Q: A glutamate stands out beside a largely hydrophobic patch on the target, the phosphopantetheine binding protein from Anaerobacterium chartisolvens.
The target sequence is: MEIDYVRTVIKQLILKKAECPEFKDDIDLFSTGLNLNSIQYIELVVEIETKFGIKFDNKDLLIDAFNNVGELVRYVFSKVELKHKQE
The starting minibinder, 65 residues long, is: PSEEEREEILKEMEELEKDLQKNEKEVKELEKQGKPGNEEVIKRLIEQMEAMIEELREFVRILLQ

Here is the predicted structure of the unmutated complex.
Amino acid sequence: MEIDYVRTVIKQLILKKAECPEFKDDIDLFSTGLNLNSIQYIELVVEIETKFGIKFDNKDLLIDAFNNVGELVRYVFSKVELKHKQE
Amino acid sequence: PSEEEREEILKEMEELEKDLQKNEKEVKELEKQGKPGNEEVIKRLIEQMEAMIEELREFVRILLQ
Repeated sequence: MEIDYVRTVIKQLILKKAECPEFKDDIDLFSTGLNLNSIQYIELVVEIETKFGIKFDNKDLLIDAFNNVGELVRYVFSKVELKHKQE
Repeated sequence: PSEEEREEILKEMEELEKDLQKNEKEVKELEKQGKPGNEEVIKRLIEQMEAMIEELREFVRILLQ
């Protein structure tokens, strides 16, 4: 699975929640960027988990866990790669 | 879930979000102070936050059904 596919899927999920129709990977997820609140963020995480068959560690969802979309994409890609190695 | 159950879940999620923000603020204040013993308090607050996140994830799963 390619990281560009992961990025495309995650951006599509974000667009369903955020009012920003286009953004670069360095955009902040919260008040200085996409303006997601905590509930919307958890919704996004659950949707990502379902889409890719992975599970985020709860400690990785805490205070300032991801600074931007790019960090989230890389985290998800690493989890997808780890899942494939364990299978 | 019923419409009544959905409204109750959303209300509970809003309360969890408030508690999560309260714990986040307290952690940041304790880190700023840097006093001995704060590390144990911070650890317990973070453990509470992890439990709150798990509750929020479960509520989201119910709402998405």
How do they meet?

A: Every structure and binding effect described here is computed, with none measured. That glutamate, target E49, forms a salt bridge with binder R57, which also hydrogen-bonds to target N58 and the F56 backbone. Along the same binder helix, the second, M49, E50 and I53 gather around target L62, while V60 rests on target I42, E43 and V46. The first helix sets M13 on target I39, E17 on target S38, and E24 and V27 on target I63.

Q: What does the first step, M13K+E17D in the binder, do?

A: It is predicted to weaken binding. The variant has no reliable placement, so its contacts are unknown. Lysine puts a charge where methionine covers hydrophobic target I39, and the shorter aspartate may fall short of target S38. The start remains the running best.

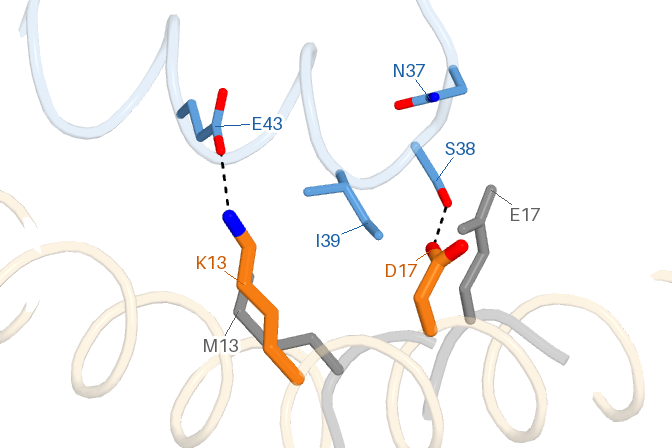
E17D and M13K are shown with old side chains in gray, new ones in orange, and target N37, S38, I39 and E43 in blue. These views use one predicted model apiece and draw its polar contacts as dashes; the text counts only contacts that most of the models share.

Q: And M13F+I46Q+L56I?

A: Predicted affinity falls, and the pose becomes uncertain. Binder I46 and L56 only graze target L62 and I42 beforehand. A rigid ring may suit target I39 less than flexible methionine does, but no change is isolated, and none is kept.

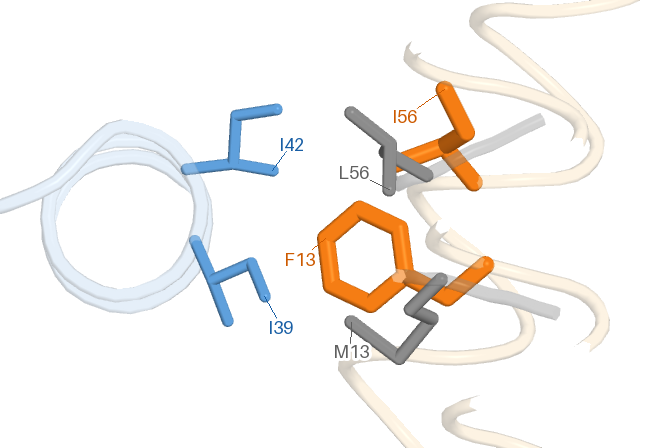
M13F and L56I appear beside target I39 and I42.

Q: What about E17S+E24I+I53V?

A: The set is predicted to be deleterious and is dropped. No dependable arrangement replaces the old contacts. Binder I53 nestles among target N58, L61 and L62, so valine, one carbon smaller, may leave a gap there.

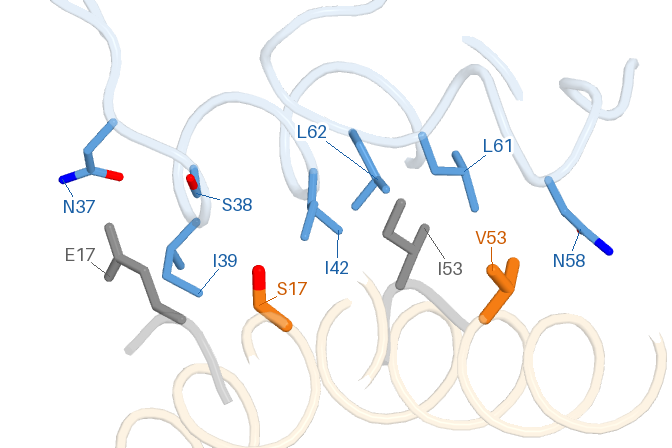
I53V and E17S are drawn with target S38, I39, N58, L61 and L62.

Q: How does E17N+I53K+R57V fare?

A: It is predicted to destabilize the complex, leaving no clear pose. Valine cannot reproduce arginine's salt bridge to target E49, and lysine at binder position 53 would bring a charge against the target's leucines. Either could be costly, and the start stays.

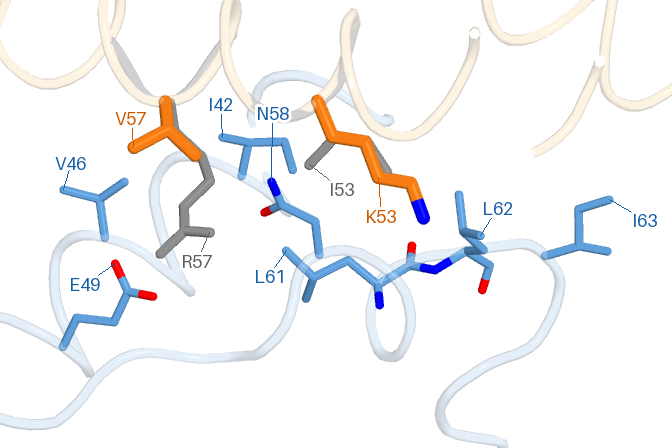
R57V and I53K, laid onto the earlier design's pose, are shown with target E49, N58, L61 and L62.

Q: What happens with M13V+V27M+R57F?

A: Binding is predicted to weaken, so these are set aside. The new contacts are unresolved. Phenylalanine could cover target V46 as arginine does, but its ring offers neither the charge for target E49 nor the hydrogen bonds nearby.

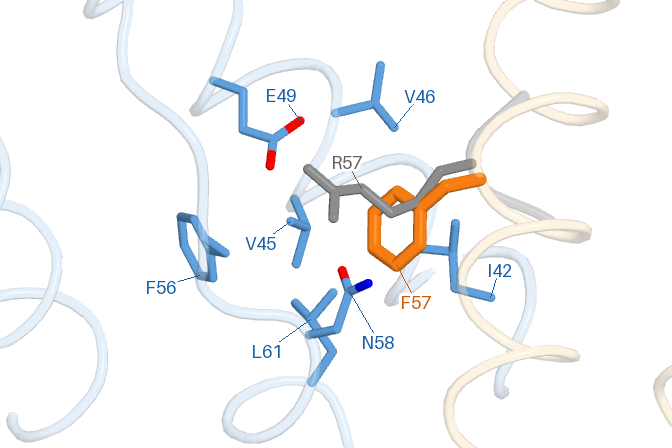
R57F is shown near target V46, E49, F56 and N58.

Q: And E50M+I53W+E54L?

A: This step is predicted to be neutral and is not adopted. Binder M50 keeps glutamate's neighbours, while L54 touches target N58 without the former hydrogen bond. Binder W53 leaves isoleucine's site for target S38, Y41, I42 and I63. Gains may offset losses, which include binder V27 on target I63 and binder M49 on target L62.

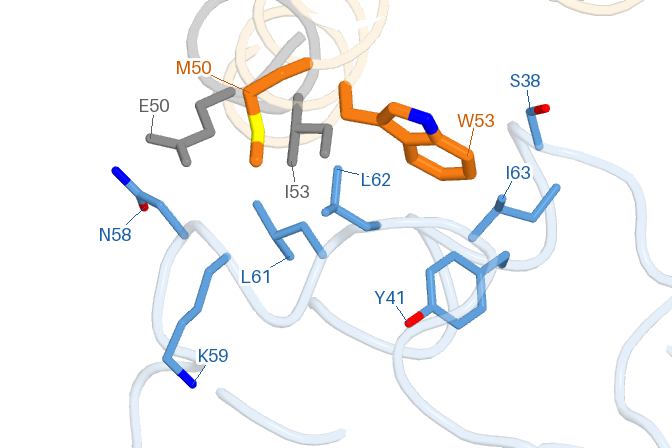
I53W and E50M appear with target S38, Y41, N58, K59, L62 and I63.

Q: What comes of E39K+R57K?

A: Predicted affinity rises sharply, making this the running best. Binder K57 keeps the salt bridge and hydrogen bonds but no longer crowds the positive target K55, and binder R61 now also pairs with target E49. Position 39 makes no stable contact either way. Better charge pairing is a plausible cause, although the two changes are not separated.

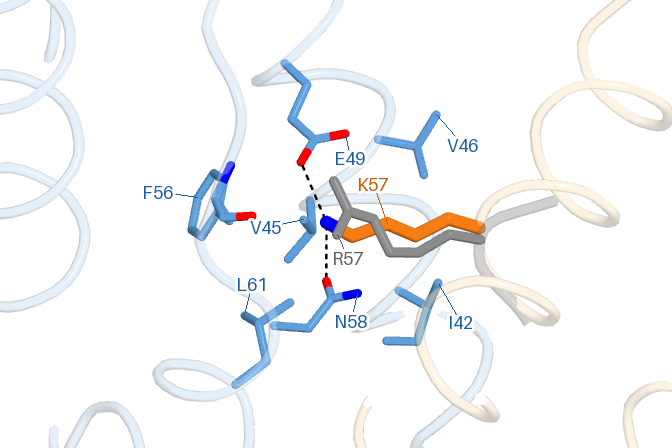
R57K is drawn with target V46, E49, F56 and N58.

Q: On that background, what does I53V+L56F+R61Q do?

A: It is predicted to be strongly deleterious and is discarded. With no trustworthy pose, the causes are inferred: glutamine lacks the charge that pairs binder R61 with target E49, phenylalanine may crowd target I42, and valine offers target L61 and L62 less surface.

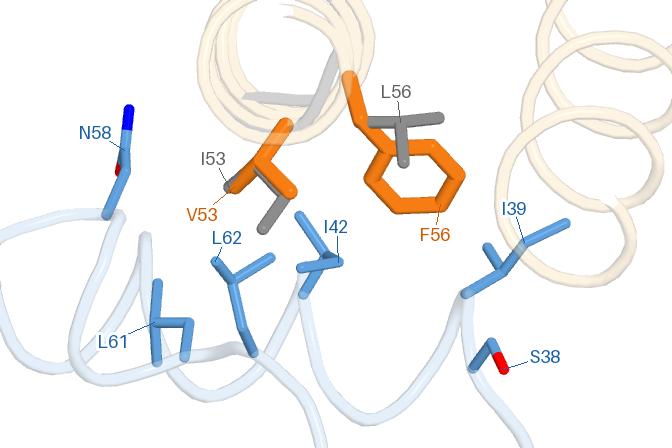
I53V and L56F, overlaid on the earlier design's pose, appear with target I42, N58, L61 and L62.

Q: How about E4A+L20F?

A: Predicted affinity holds about level. Binder position 4 stays out of the interface, while F20 reaches target L62, which leucine does not. The added contact brings no evident gain, and the running best stands.

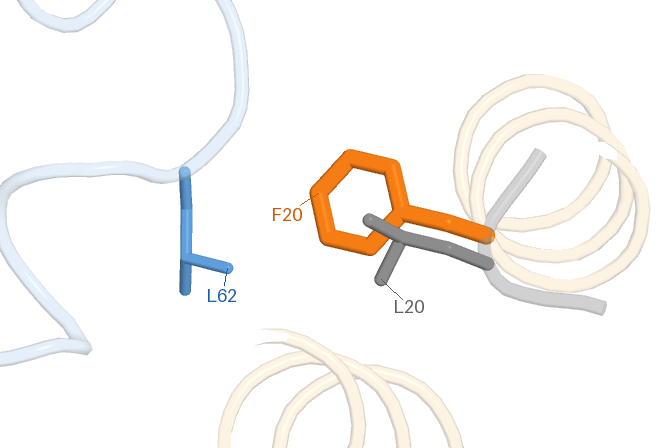
L20F is shown beside target L62.

Q: And E50R+K57E?

A: The pair is predicted to destabilize the complex severely and is rejected. No settled pose emerges. Both charge reversals probably create repulsion: binder E57 would face target E49, lysine's former partner, and binder R50 would lie near target K59.

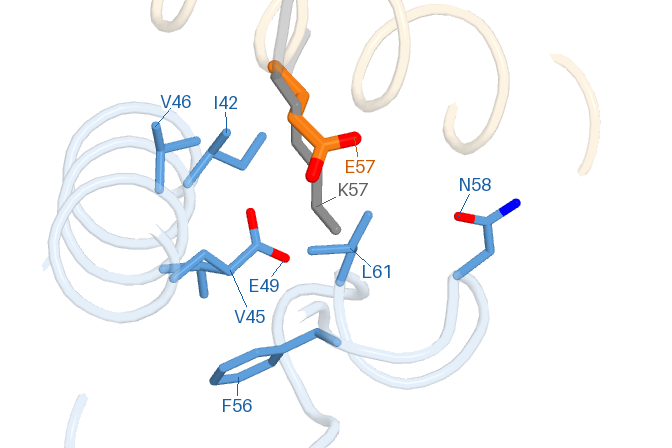
K57E appears with target V46, E49, F56 and N58.

Q: What does E17S+E55R+V60I bring?

A: It is predicted to be beneficial, and all three changes carry forward. Binder S17 gives up glutamate's hydrogen bond to target S38 and lies against target I39. Binder I60 meets target I42, E43 and V46 just as valine does, and position 55 makes no lasting contact. Binder R61 even nears the like-charged target K55, so the contacts do not clearly explain the gain.

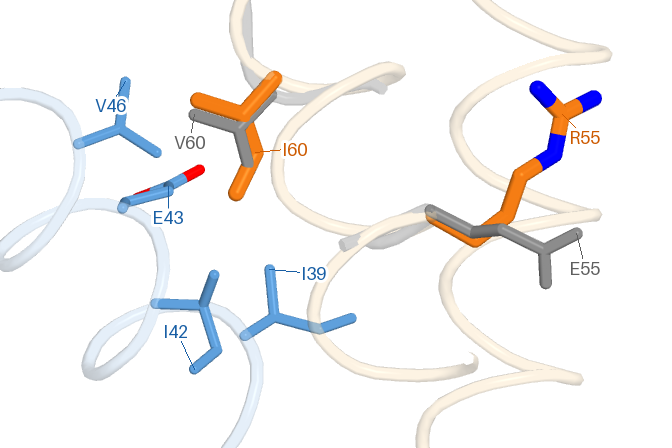
V60I and E55R are drawn with target I39, I42, E43 and V46.

Q: What about M13W+K28R+R61H?

A: Predicted affinity falls steeply, so none is retained. Binder W13 adds contact with target E43, but H61 loses the salt bridge to target E49. The binder shifts, its positions 27 and 28 leave target I63, and its E50 loses a backbone hydrogen bond to target N58. These scattered losses likely outweigh the addition.

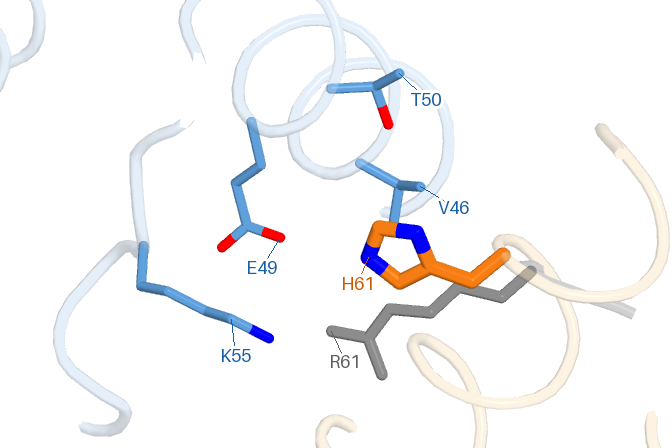
R61H is shown near target V46, E49, T50 and K55.

Q: And V27H+I46L+I53F?

A: These are predicted to weaken binding greatly and are left behind. Binder H27 and L46 lose hold of target I63 and L62, respectively. Binder F53 stays on target L61 and L62 but exchanges N58 for I42. Binder M13 and M49 also lose contacts, suggesting a poorer fit across both helices.

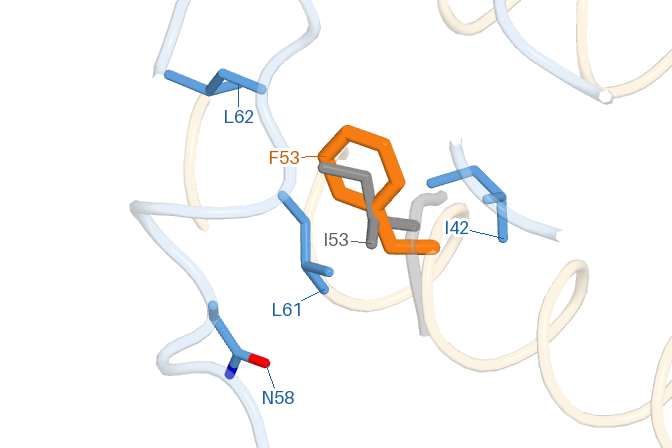
I53F appears among target I42, N58, L61 and L62.

Q: How does E24A+M49K+I53G turn out?

A: It is predicted to be highly deleterious, with no credible pose, and the running best is unchanged. The original residues cover target L61, L62 and I63. Alanine and glycine would remove much of that cover while lysine adds charge, and glycine may also loosen the helix.

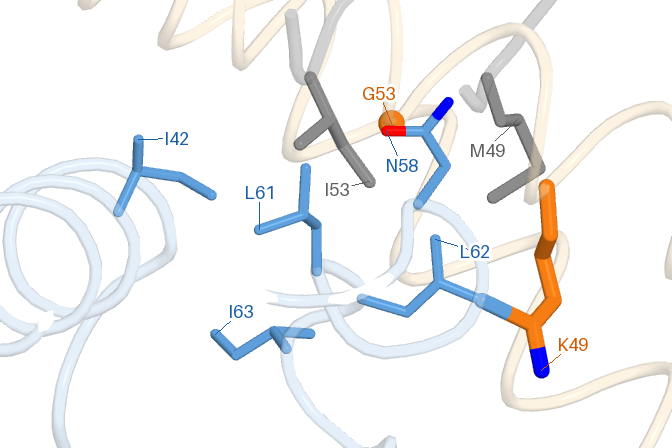
I53G and M49K are drawn with target N58, L61, L62 and I63.

Q: What follows from E24M+I53V+I60R?

A: The complex is predicted to be destabilized, so the changes are dropped. The binder sits differently, with all three positions losing steady contact. Arginine may be hard to accommodate against hydrophobic target I42 and V46, though its share of the effect is unknown.

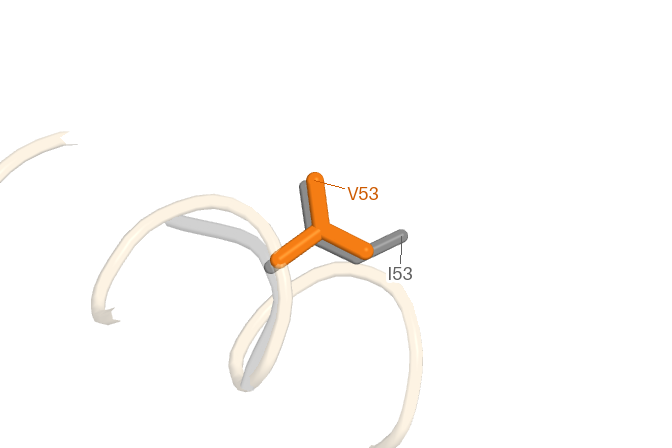
I53V is shown with the old binder laid onto the new pose and no target residue close enough to draw.

Q: And L10R+I60V?

A: The pair is predicted to be neutral. Binder position 10 remains off the interface, and V60 keeps target E43 and V46 while losing I42. Isoleucine stays, though its extra carbon seems to matter little.

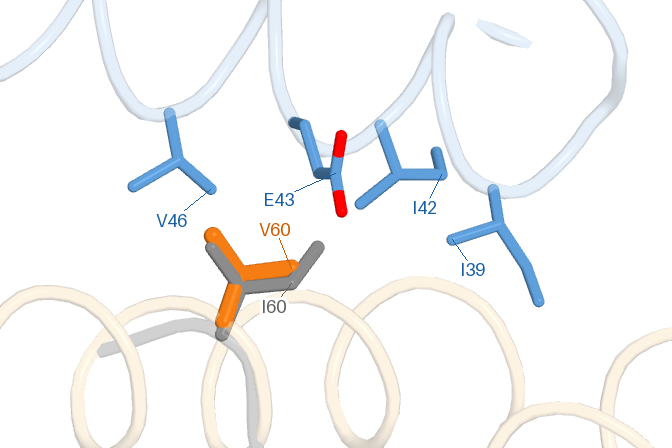
I60V appears beside target I39, I42, E43 and V46.

Q: What does E24V+E50Q+K57M do?

A: Predicted affinity falls a long way, and the set is discarded. The binder's placement is uncertain. Methionine resembles lysine in length but lacks the charged tip that engages target E49, F56 and N58, which suggests that reach alone is insufficient. The other changes may also disturb contacts with target I63 and K59.

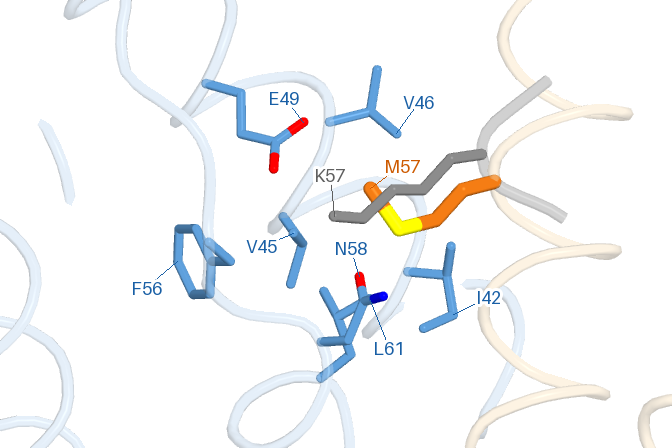
K57M is shown with target V46, E49, F56 and N58.

Q: How about Q21D+L64M?

A: This is predicted to strengthen binding and becomes the running best. Both original residues merely brush the target. Now binder D21 hydrogen-bonds to target S38, and binder M64 settles on target V46. A carboxylate suits a serine hydroxyl, and methionine reaches farther than leucine, so either may contribute.

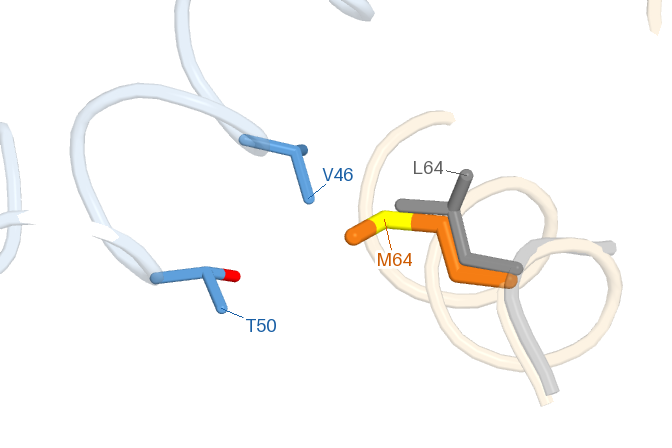
L64M is drawn beside target V46 and T50.

Q: And S17E+K32R?

A: It is predicted to be deleterious and is not kept. Binder E17 still touches target I39 and regains its hydrogen bond to target S38, but binder D21 loses its own. Position 32 has no steady contact either way, so competition between the neighbouring acids is a reasonable explanation.

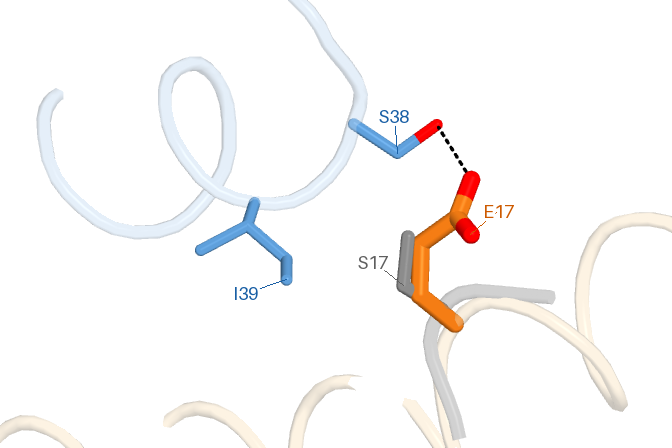
S17E appears with target S38 and I39.

Q: Which design is best overall?

A: The one carrying E17S+Q21D+E39K+E55R+R57K+V60I+L64M, whose predicted affinity is far above the start's and whose interface is modelled with confidence.
Its sequence is: PSEEEREEILKEMEELSKDLDKNEKEVKELEKQGKPGNKEVIKRLIEQMEAMIERLKEFIRILMQ

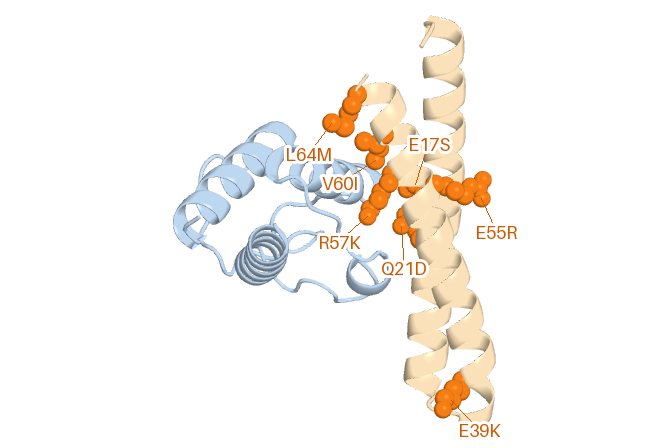
The whole final complex shows the target in pale blue and the binder in pale orange, with side chains that differ from the start as orange spheres.

Q: What does this target want from a binder?

A: The predictions favor positive charge at target E49, supplied by binder K57 and R61, with hydrogen bonds from binder E50, E54 and K57 to target N58. Around these they favor aliphatic side chains and methionine: binder I46, M49 and I53 on target L62, V27 on target I63, M13 on target I39, and L56, I60 or V60, and M64 along the target's I42 and V46 patch. Near target S38, they favor binder D21 accompanied by a small S17 over two neighbouring acids.

They disfavor removing or reversing the charge at binder 57 or 61, placing charges at 13, 49, 53 or 60, and shrinking I53. Aromatic replacements bring no predicted gain. Because every step combines changes, these preferences for individual positions remain inferences.